# Fitting a nanobody to a PadR family regulator

A proline flanked by glycines, where a loop turned into a helix, was the landmark of this site on a PadR family transcriptional regulator from Bacillota. The binder was a 124-residue nanobody. Every structure and outcome here was computed, and none rests on a binding measurement.

Target: MENNLQKHIPLTETMFLVLFTMLEENYGYKVSQDVEEITNGRIILGPGTLYGAINNLNKKGWIKLVNKDNSGKKVYIATDIGRELVSLEIKRMRNLVLKGEKKVKKEEDYE

Starting nanobody: QVQLVESGGGLVQAGGSLRLSCAASERTDSIDIMGWFRQAPGKEREFVAAILWRGGGPDYADSVKGRFTISRDNNKNTISLQMNSLKPEDTAVYYCAAMDDVRDATSPSEYDHWGQGTQVTVSS

Structure prediction before any mutation:
Amino acid sequence: MENNLQKHIPLTETMFLVLFTMLEENYGYKVSQDVEEITNGRIILGPGTLYGAINNLNKKGWIKLVNKDNSGKKVYIATDIGRELVSLEIKRMRNLVLKGEKKVKKEEDYE
Amino acid sequence: QVQLVESGGGLVQAGGSLRLSCAASERTDSIDIMGWFRQAPGKEREFVAAILWRGGGPDYADSVKGRFTISRDNNKNTISLQMNSLKPEDTAVYYCAAMDDVRDATSPSEYDHWGQGTQVTVSS
């Protein structure tokens, strides 16, 4: 399963963040608030981008509809596949961070 | 029930500007998306712009990008549509709409609440 999922990596930043905010139950406008907060205001999602991301993740089976809240809003959560993809993307980014830090430190040593 | 009231319509010459406002009733905590649609005589209602009500940004129809700006003021429970560089083809009744979830913002059938509309007429 993990090897088959590697073909989906890297995720776009928007897809990663939306999926990440759904590791626990979440819904529409709260996803947008969470993304804005996580990125300290750098990423501000519009309705089309937000709906497109949710629809895409749902069609791929990376999230699923689990309930409606007291106000009737759709509530989503990441599936097992969606959780694995978040983990794979984190591993990819961690490896790049580690390699980048080594390279920056080598340049400082020559100075 | 959420009630929406538009204002700011009128007659303007081509190249001019208008600012529309839409006031929402006290029960705005159910709203996720607000938007503007327009309808010219004999045509279907067409998407103009939408905005996430809380913590998000806007989307625009291609025909209005760069000329129109949607904004929100959560303190006044309003959205606005600043319309610049107006053209005769912008002549229509403009409707405010609200959606109680995150669904397709460009589809009129997805919106739960509608205003009565305000006329915008752009003369040559």
């Amino acid at each position: 399963m993990e090897n088959n999922l590697q073909k989906h990596i890297p995720l776009t930043e928007t897809m990663f963040l939306v999926l990440f905010t759904m590791l626990e139950e979440n819904y529409g406008y709260k996803v947008s608030q969470d993304v804005e907060e996580i990125t300290n205001g750098r990423i501000i999602l519009g309705p089309g981008t937000l709906y497109g991301a949710i629809n895409n993740l749902n069609k791929k089976g990376w999230i699923k509809l689990v309930n409606k809240d007291n106000s009737g809003k759709k509530v989503y959560i990441a599936t097992d596949i969606g959780r694995e993809l978040v983990s794979l993307e984190i591993k990819r980014m961690r490896n790049l961070v580690l390699k980048g830090e080594k390279k920056v430190k080598k340049e400082e040593d020559y100075e | 029930q959420v009630q929406l009231v538009e204002s700011g319509g009128g007659l303007v010459q081509a190249g001019g500007s208008l600012r529309l406002s839409c006031a929402a009733s006290e029960r705005t905590d159910s709203i996720d998306i607000m938007g503007w649609f327009r309808q010219a005589p004999g045509k279907e209602r067409e998407f103009v712009a939408a905005i996430l009500w809380r913590g998000g940004g806007p989307d625009y129809a291609d025909s209005v990008k760069g000329r129109f700006t949607i904004s929100r003021d959560n303190n006044k429970n309003t959205i606005s549509l600043q319309m610049n560089s107006l053209k005769p083809e912008d002549t229509a009744v403009y409707y405010c709409a609200a959606m109680d979830d995150v669904r397709d913002a460009t589809s009129p059938s997805e919106y739960d609440h509608w205003g009565q509309g305000t006329q915008v007429t752009v003369s040559s």

Numbering is sequential along each chain, without an antibody scheme. In the starting model, the nanobody's Ile33 (CDR1), Leu52 and Asp59 (CDR2) surrounded that proline, target Pro47. CDR3 reached target Leu50 and Tyr51 and, together with CDR1, the strand bearing target Lys73. All substitutions were in the nanobody, and each mutant was compared with its parent, the best design so far.

## 1. p.Asp100Trp + p.Asp101Asn

This pair was predicted to be harmless, ranking level with the parent, which stayed. In CDR3, Trp100 kept the backbone hydrogen bond to target Lys73. Asn101 still bonded to the backbone of target Lys74 and also reached that of Gly72. Such bonds need no negative charge, which may explain the tolerance.

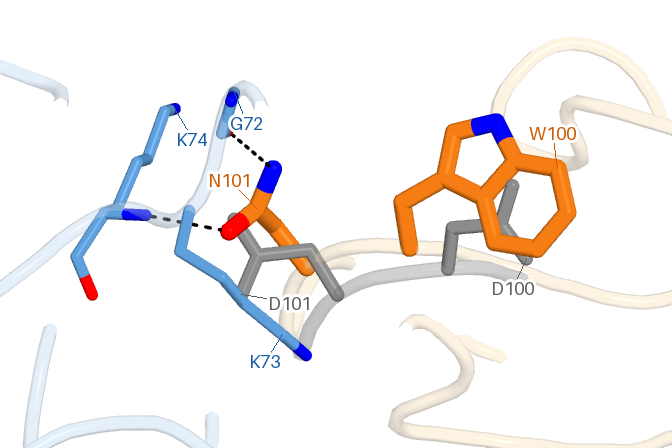
The p.Asp100Trp and p.Asp101Asn sites beside target Gly72, Lys73 and Lys74, with old side chains gray, new ones orange and target residues blue. Only one of the repeated predictions is pictured each time, with dashes for its possible hydrogen bonds; the text counts only contacts that most of the models share.

## 2. p.Ser30Gln + p.Gly56Phe

The mutant ranked far worse. Gln30 in CDR1 preserved the backbone bond to target Lys73, and Phe56 in CDR2 leaned on target Glu36, which glycine had only grazed. However, neighboring Gly57 lost its backbone pairing with target Leu45, suggesting that the ring displaced the loop.

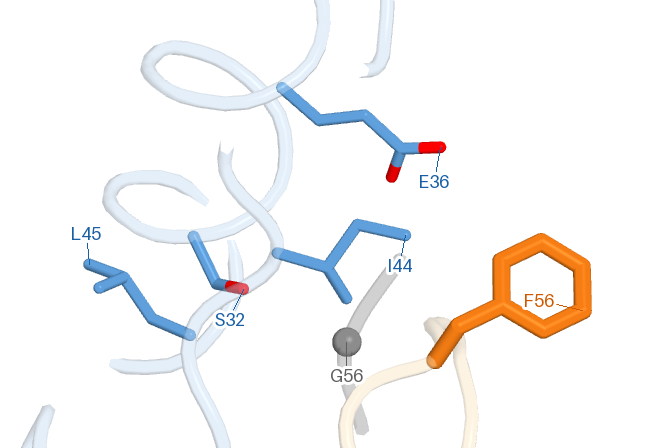
The p.Gly56Phe site with target Ser32, Glu36, Ile44 and Leu45.

## 3. p.Gly55Arg + p.Pro58Ile + p.Asp100Glu

Predicted affinity was higher, and this mutant became the parent. Where Gly55 had offered little, arginine formed salt bridges with target Glu36 and Glu37 and a backbone hydrogen bond to target Tyr29. Ile58 remained peripheral, and Glu100 kept the bond to target Lys73. Pairing a cation with the acidic helix face was the likeliest benefit, though it was not isolated.

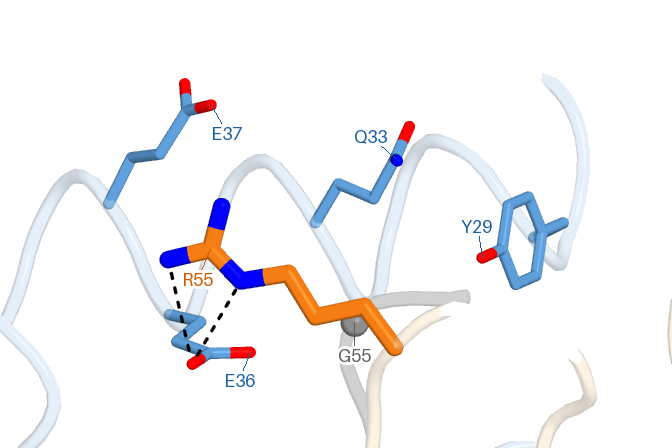
The p.Gly55Arg site with target Tyr29, Gln33, Glu36 and Glu37.

## 4. p.Gly56Ile + p.Asp59Ile

These CDR2 substitutions were computed to be strongly unfavorable, leaving no reliable docking. Gly56 had lain beside target Ile44 and Leu45, perhaps with little room for a branched side chain. Asp59 had hydrogen-bonded to the backbone of target Gly48, which an isoleucine side chain cannot do. Either could have been responsible.

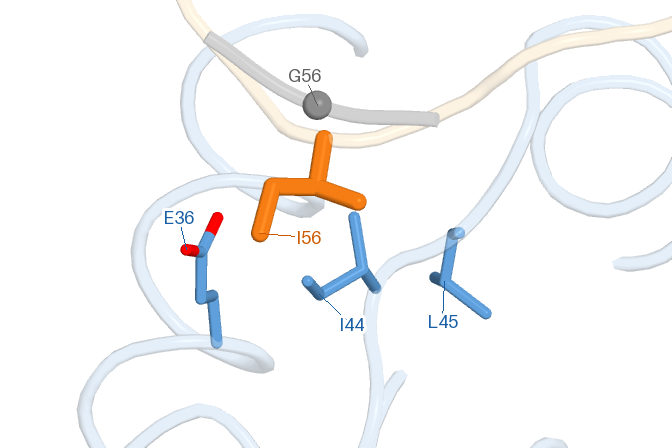
The p.Gly56Ile variant laid onto the parent's pose, near target Glu36, Ile44 and Leu45.

## 5. p.Asp32Met + p.Ala50Met + p.Asp101Glu

Predicted affinity was much lower, and the placement became uncertain. Met32 could not reproduce the aspartate's salt bridge to target Lys73. Ala50 had just brushed target Pro47, so methionine may have crowded it, while the longer Glu101 may have missed the backbone of target Lys74.

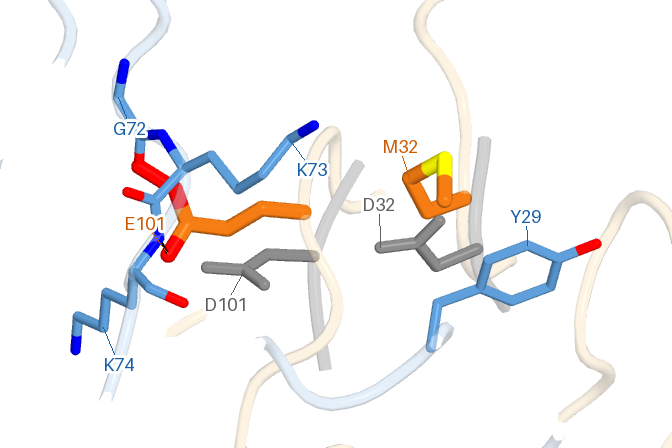
The p.Asp32Met and p.Asp101Glu sites with target Tyr29, Gly72, Lys73 and Lys74.

## 6. p.Asp32Lys + p.Gly57Phe

The combination was predicted to be very harmful, and no convincing complex emerged. Lys32 would put a positive charge where aspartate had paired with target Lys73. Gly57 had bonded backbone to backbone with target Leu45, a close approach that a phenyl ring could obstruct.

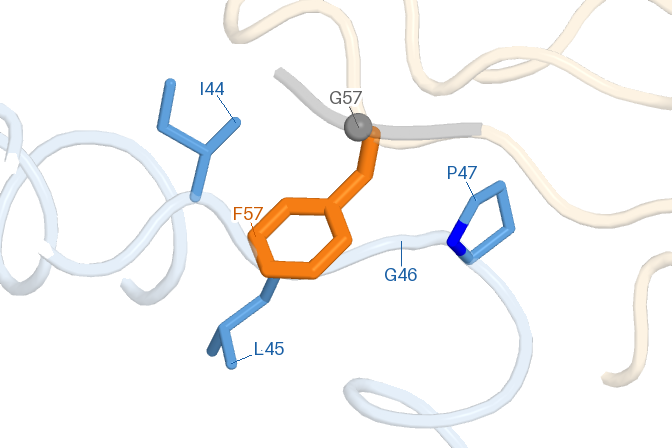
The p.Gly57Phe variant on the parent's pose, beside target Ile44, Leu45, Gly46 and Pro47.

## 7. p.Arg54Lys + p.Gly57Arg + p.Asp104Ile

This mutant ranked far worse and could not be placed with confidence. In the parent, Arg54 had made a backbone bond to target Tyr29, and Asp104 had rested on target Tyr51. Lys54 conserved the charge, making Arg57, at the pairing with target Leu45, a more natural suspect, although Ile104 could not be excluded.

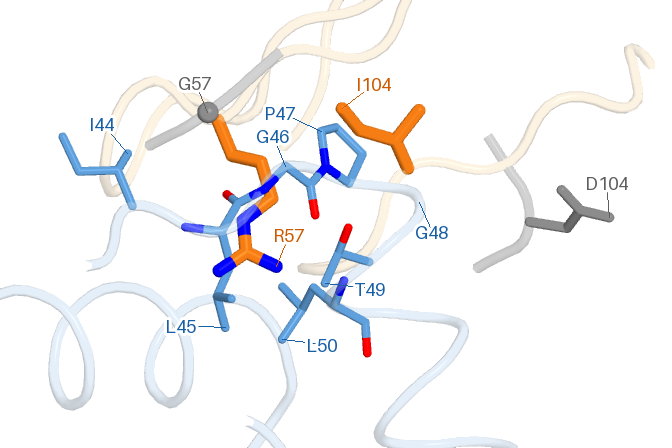
The p.Gly57Arg and p.Asp104Ile sites on the parent's pose, with target Ile44 through Leu50.

## 8. p.Arg55Lys + p.Ala105Val

Together these were predicted to boost binding, and both were carried forward. Lys55 kept the salt bridge to target Glu36, gave up Glu37 and added a backbone bond to target Gln33. In CDR3, valine covered target Pro47 and Gly48, where alanine had hardly reached. Asp59 also gained a bond to the backbone of target Thr49. A small hydrophobe plausibly suited that flat helix tip.

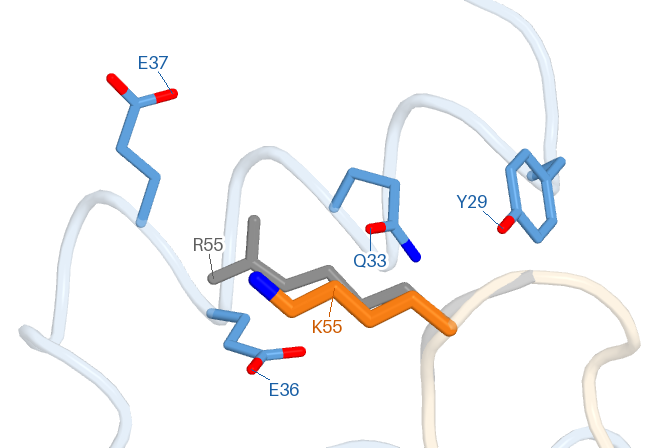
The p.Arg55Lys site with target Tyr29, Gln33, Glu36 and Glu37.

## 9. p.Arg103Leu + p.Asp104Met

The pair was computed to be highly unfavorable, with no dependable pose. Arg103 had only skimmed target Tyr51, while Asp104 lay against it. Making both hydrophobic might have reshaped CDR3, but the old contacts did not explain so large a drop.

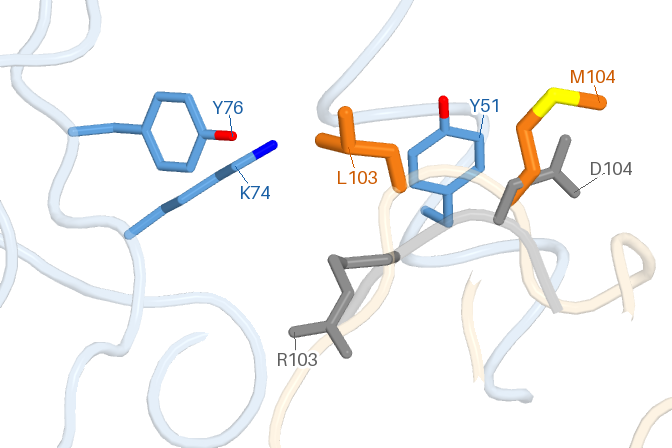
The p.Arg103Leu and p.Asp104Met sites on the parent's pose, near target Tyr51, Lys74 and Tyr76.

## 10. p.Arg103Glu + p.Tyr111Trp

Predicted affinity was essentially unchanged, so the parent stayed. Reversing the charge at 103 created a salt bridge with target Lys74, while Val102 lost contact with target Tyr29. Neither aromatic at 111 steadily engaged the target. A new ion pair evidently did not guarantee a gain.

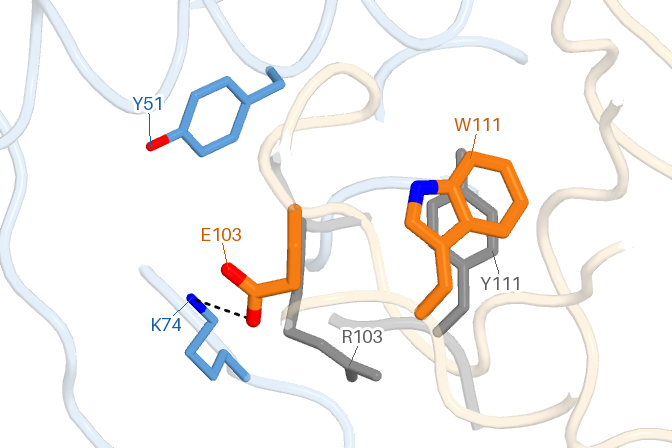
The p.Arg103Glu and p.Tyr111Trp substitutions, shown with target Tyr51 and Lys74.

## 11. p.Leu52Gly + p.Gly57Ile + p.Asp59Asn

These changes were predicted to diminish binding sharply, and the docking became unreliable. Glycine removed the side chain that had nestled against target Tyr29, Pro47 and Leu50. Ile57 added bulk beside target Leu45, and Asn59 removed the charge facing the backbone of target Gly48 and Thr49. Any of them could have contributed.

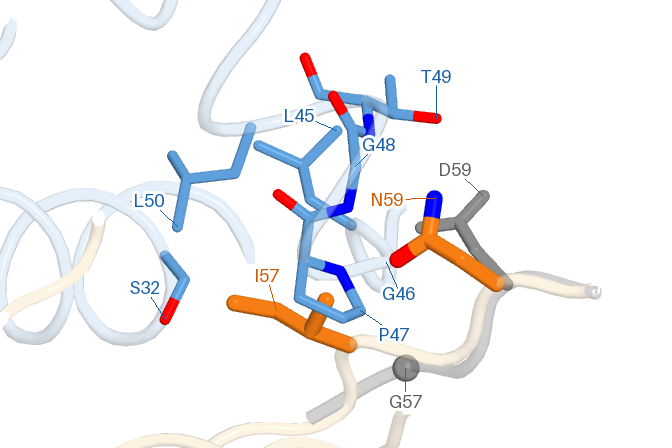
The p.Gly57Ile and p.Asp59Asn sites on the parent's pose, with target Ser32 and Leu45 through Leu50.

## 12. p.Leu52Val + p.Asp59Asn

The mutant ranked far worse, without a trustworthy pose, even though Gly57 was intact. Valine may have been too short to span target Tyr29, Pro47 and Leu50. Target Gly48 and Thr49 lay near the start of a helix, where free backbone NH groups generally favor a carboxylate over an amide.

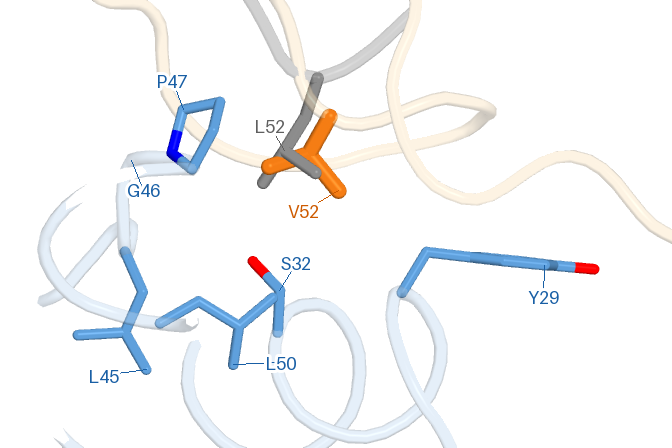
The p.Leu52Val site with target Tyr29, Ser32, Leu45, Gly46, Pro47 and Leu50.

## 13. p.Lys55Arg + p.Asp104Glu + p.Val105Ala

Predicted affinity was far lower. Arg55 retained the bridge to target Glu36 but lacked the bond to Gln33, Ala105 fell short of target Pro47 and Gly48, and Asp59 lost its bond to target Thr49. This largely undid mutant 8. Glu104 still touched target Tyr51, and its share of the loss was unclear.

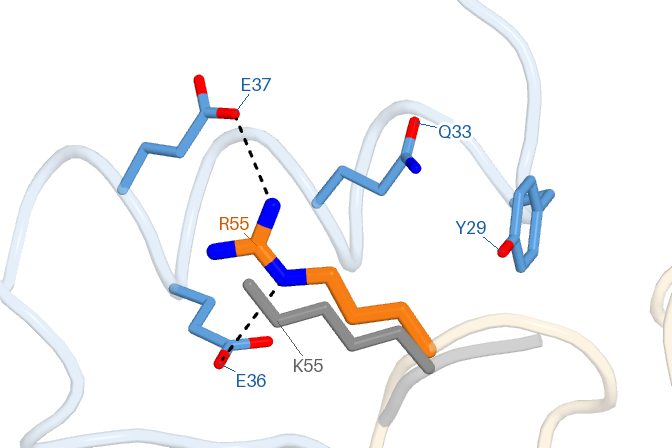
The p.Lys55Arg site with target Tyr29, Gln33, Glu36 and Glu37.

## 14. p.Glu100Asn + p.Asp104Arg

The pair was computed to be about neutral and was not kept. Asn100 maintained the backbone bond to target Lys73, and Arg104 lay on target Tyr51 as aspartate had. Asp59 lost its bond to target Thr49, and Val102 its contact with target Tyr29. Neither substituted position appeared to require an acid.

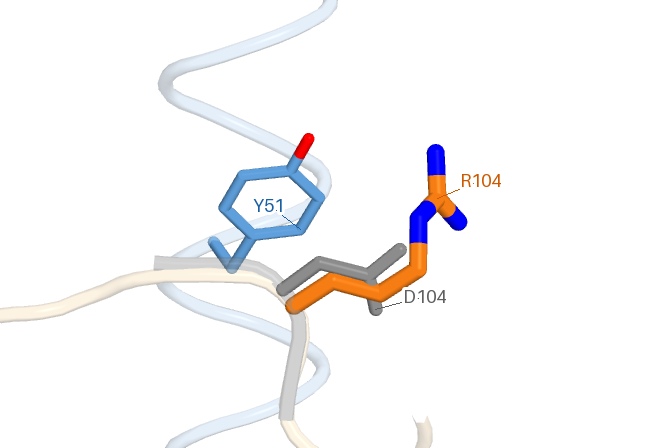
The p.Asp104Arg site beside target Tyr51.

## 15. p.Ser30Thr + p.Leu52Phe

This mutant ranked better and became the parent. Thr30 preserved the backbone bond to target Lys73. Phe52 kept leucine's contacts with target Tyr29 and Pro47 and exchanged Leu50 for Ser32 and Gly46, while Val102 left target Tyr29. The broad ring probably filled the space between the helices better, though the threonine may have contributed.

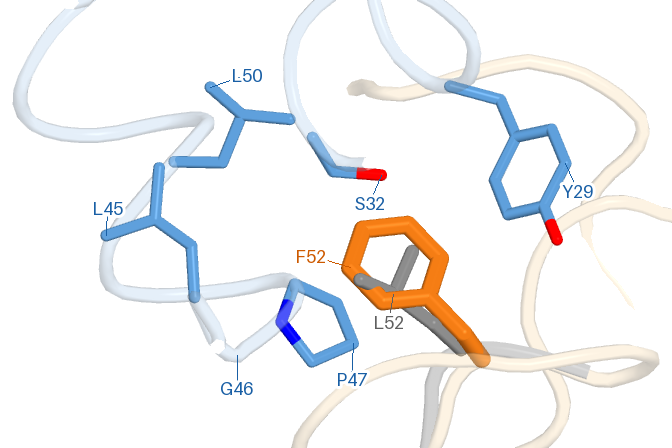
The p.Leu52Phe site with target Tyr29, Ser32, Leu45, Gly46, Pro47 and Leu50.

## 16. p.Phe52Ile + p.Ile58Gln

These substitutions were predicted to be severely harmful. Of the ring's partners, Ile52 retained only target Pro47, and Lys55 lost its backbone bonds to target Tyr29 and Gln33. Gln58 stayed as peripheral as isoleucine, pointing to poorer filling at 52 as the likelier cause.

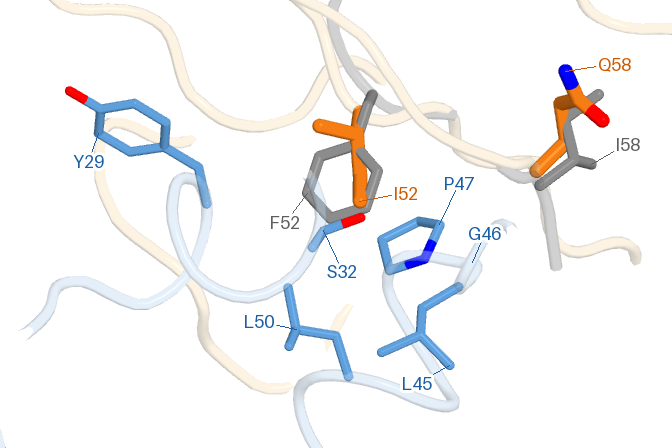
The p.Phe52Ile and p.Ile58Gln sites with target Tyr29, Ser32, Leu45, Gly46, Pro47 and Leu50.

## 17. p.Ile58Pro + p.Asp104Glu

The mutant ranked worse, and the parent was retained. Pro58 still only grazed target Gly46 and Pro47, and Glu104 still met target Tyr51. Phe52 gained contact with target Leu45 and Leu50, but Lys55 lost its backbone bond to target Gln33. Proline may have shifted CDR2, although Glu104 had also appeared in the unfavorable mutant 13.

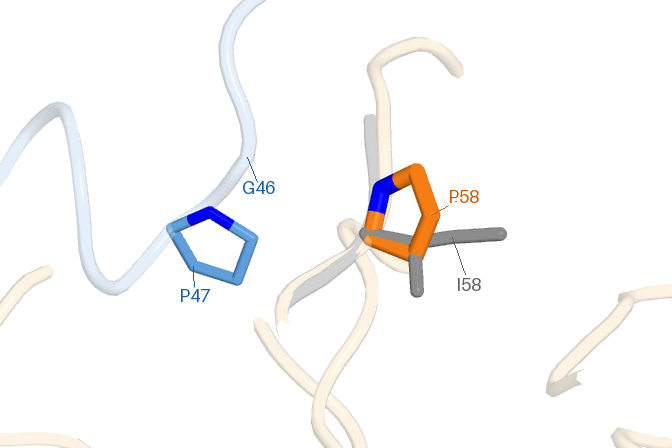
The p.Ile58Pro site beside target Gly46 and Pro47.

## What the predictions favored

Mutant 15 was the best overall, ranking far better than the start with a confidently modelled interface. It carried p.Ser30Thr + p.Leu52Phe + p.Gly55Lys + p.Pro58Ile + p.Asp100Glu + p.Ala105Val.

Final nanobody: QVQLVESGGGLVQAGGSLRLSCAASERTDTIDIMGWFRQAPGKEREFVAAIFWRKGGIDYADSVKGRFTISRDNNKNTISLQMNSLKPEDTAVYYCAAMEDVRDVTSPSEYDHWGQGTQVTVSS

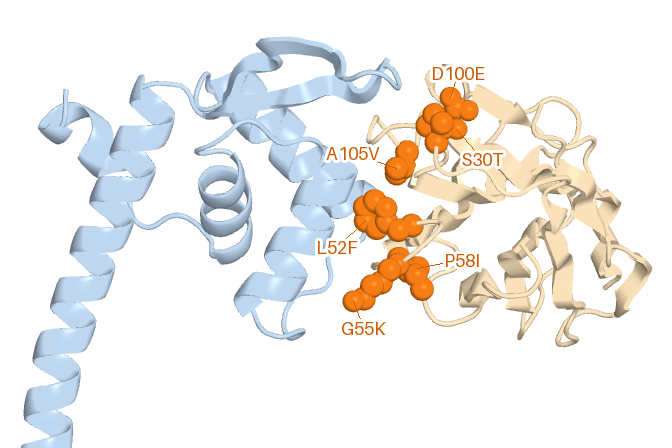
The final complex, with the target pale blue, the nanobody pale orange and side chains that differ from the start as orange spheres.

The predictions favored enclosing target Pro47 with hydrophobic side chains: Phe52, Val105 and the untested Ile33. Val102, also never varied, covered target Leu50 and Tyr51. Around this core they favored a cation at 55 for target Glu36, Asp32 for target Lys73, and Asp59 for the helix start at target Gly48 and Thr49. Positions 30 and 100 bonded through their backbones and accepted different side chains, while 104 tolerated either charge.

The modelled interface fared badly with bulk at Gly56 or Gly57 beside target Leu45, with glycine or a β-branched residue at 52, and with replacement of Asp32 or Asp59. Because substitutions always came in combination, each of these preferences remains an inference.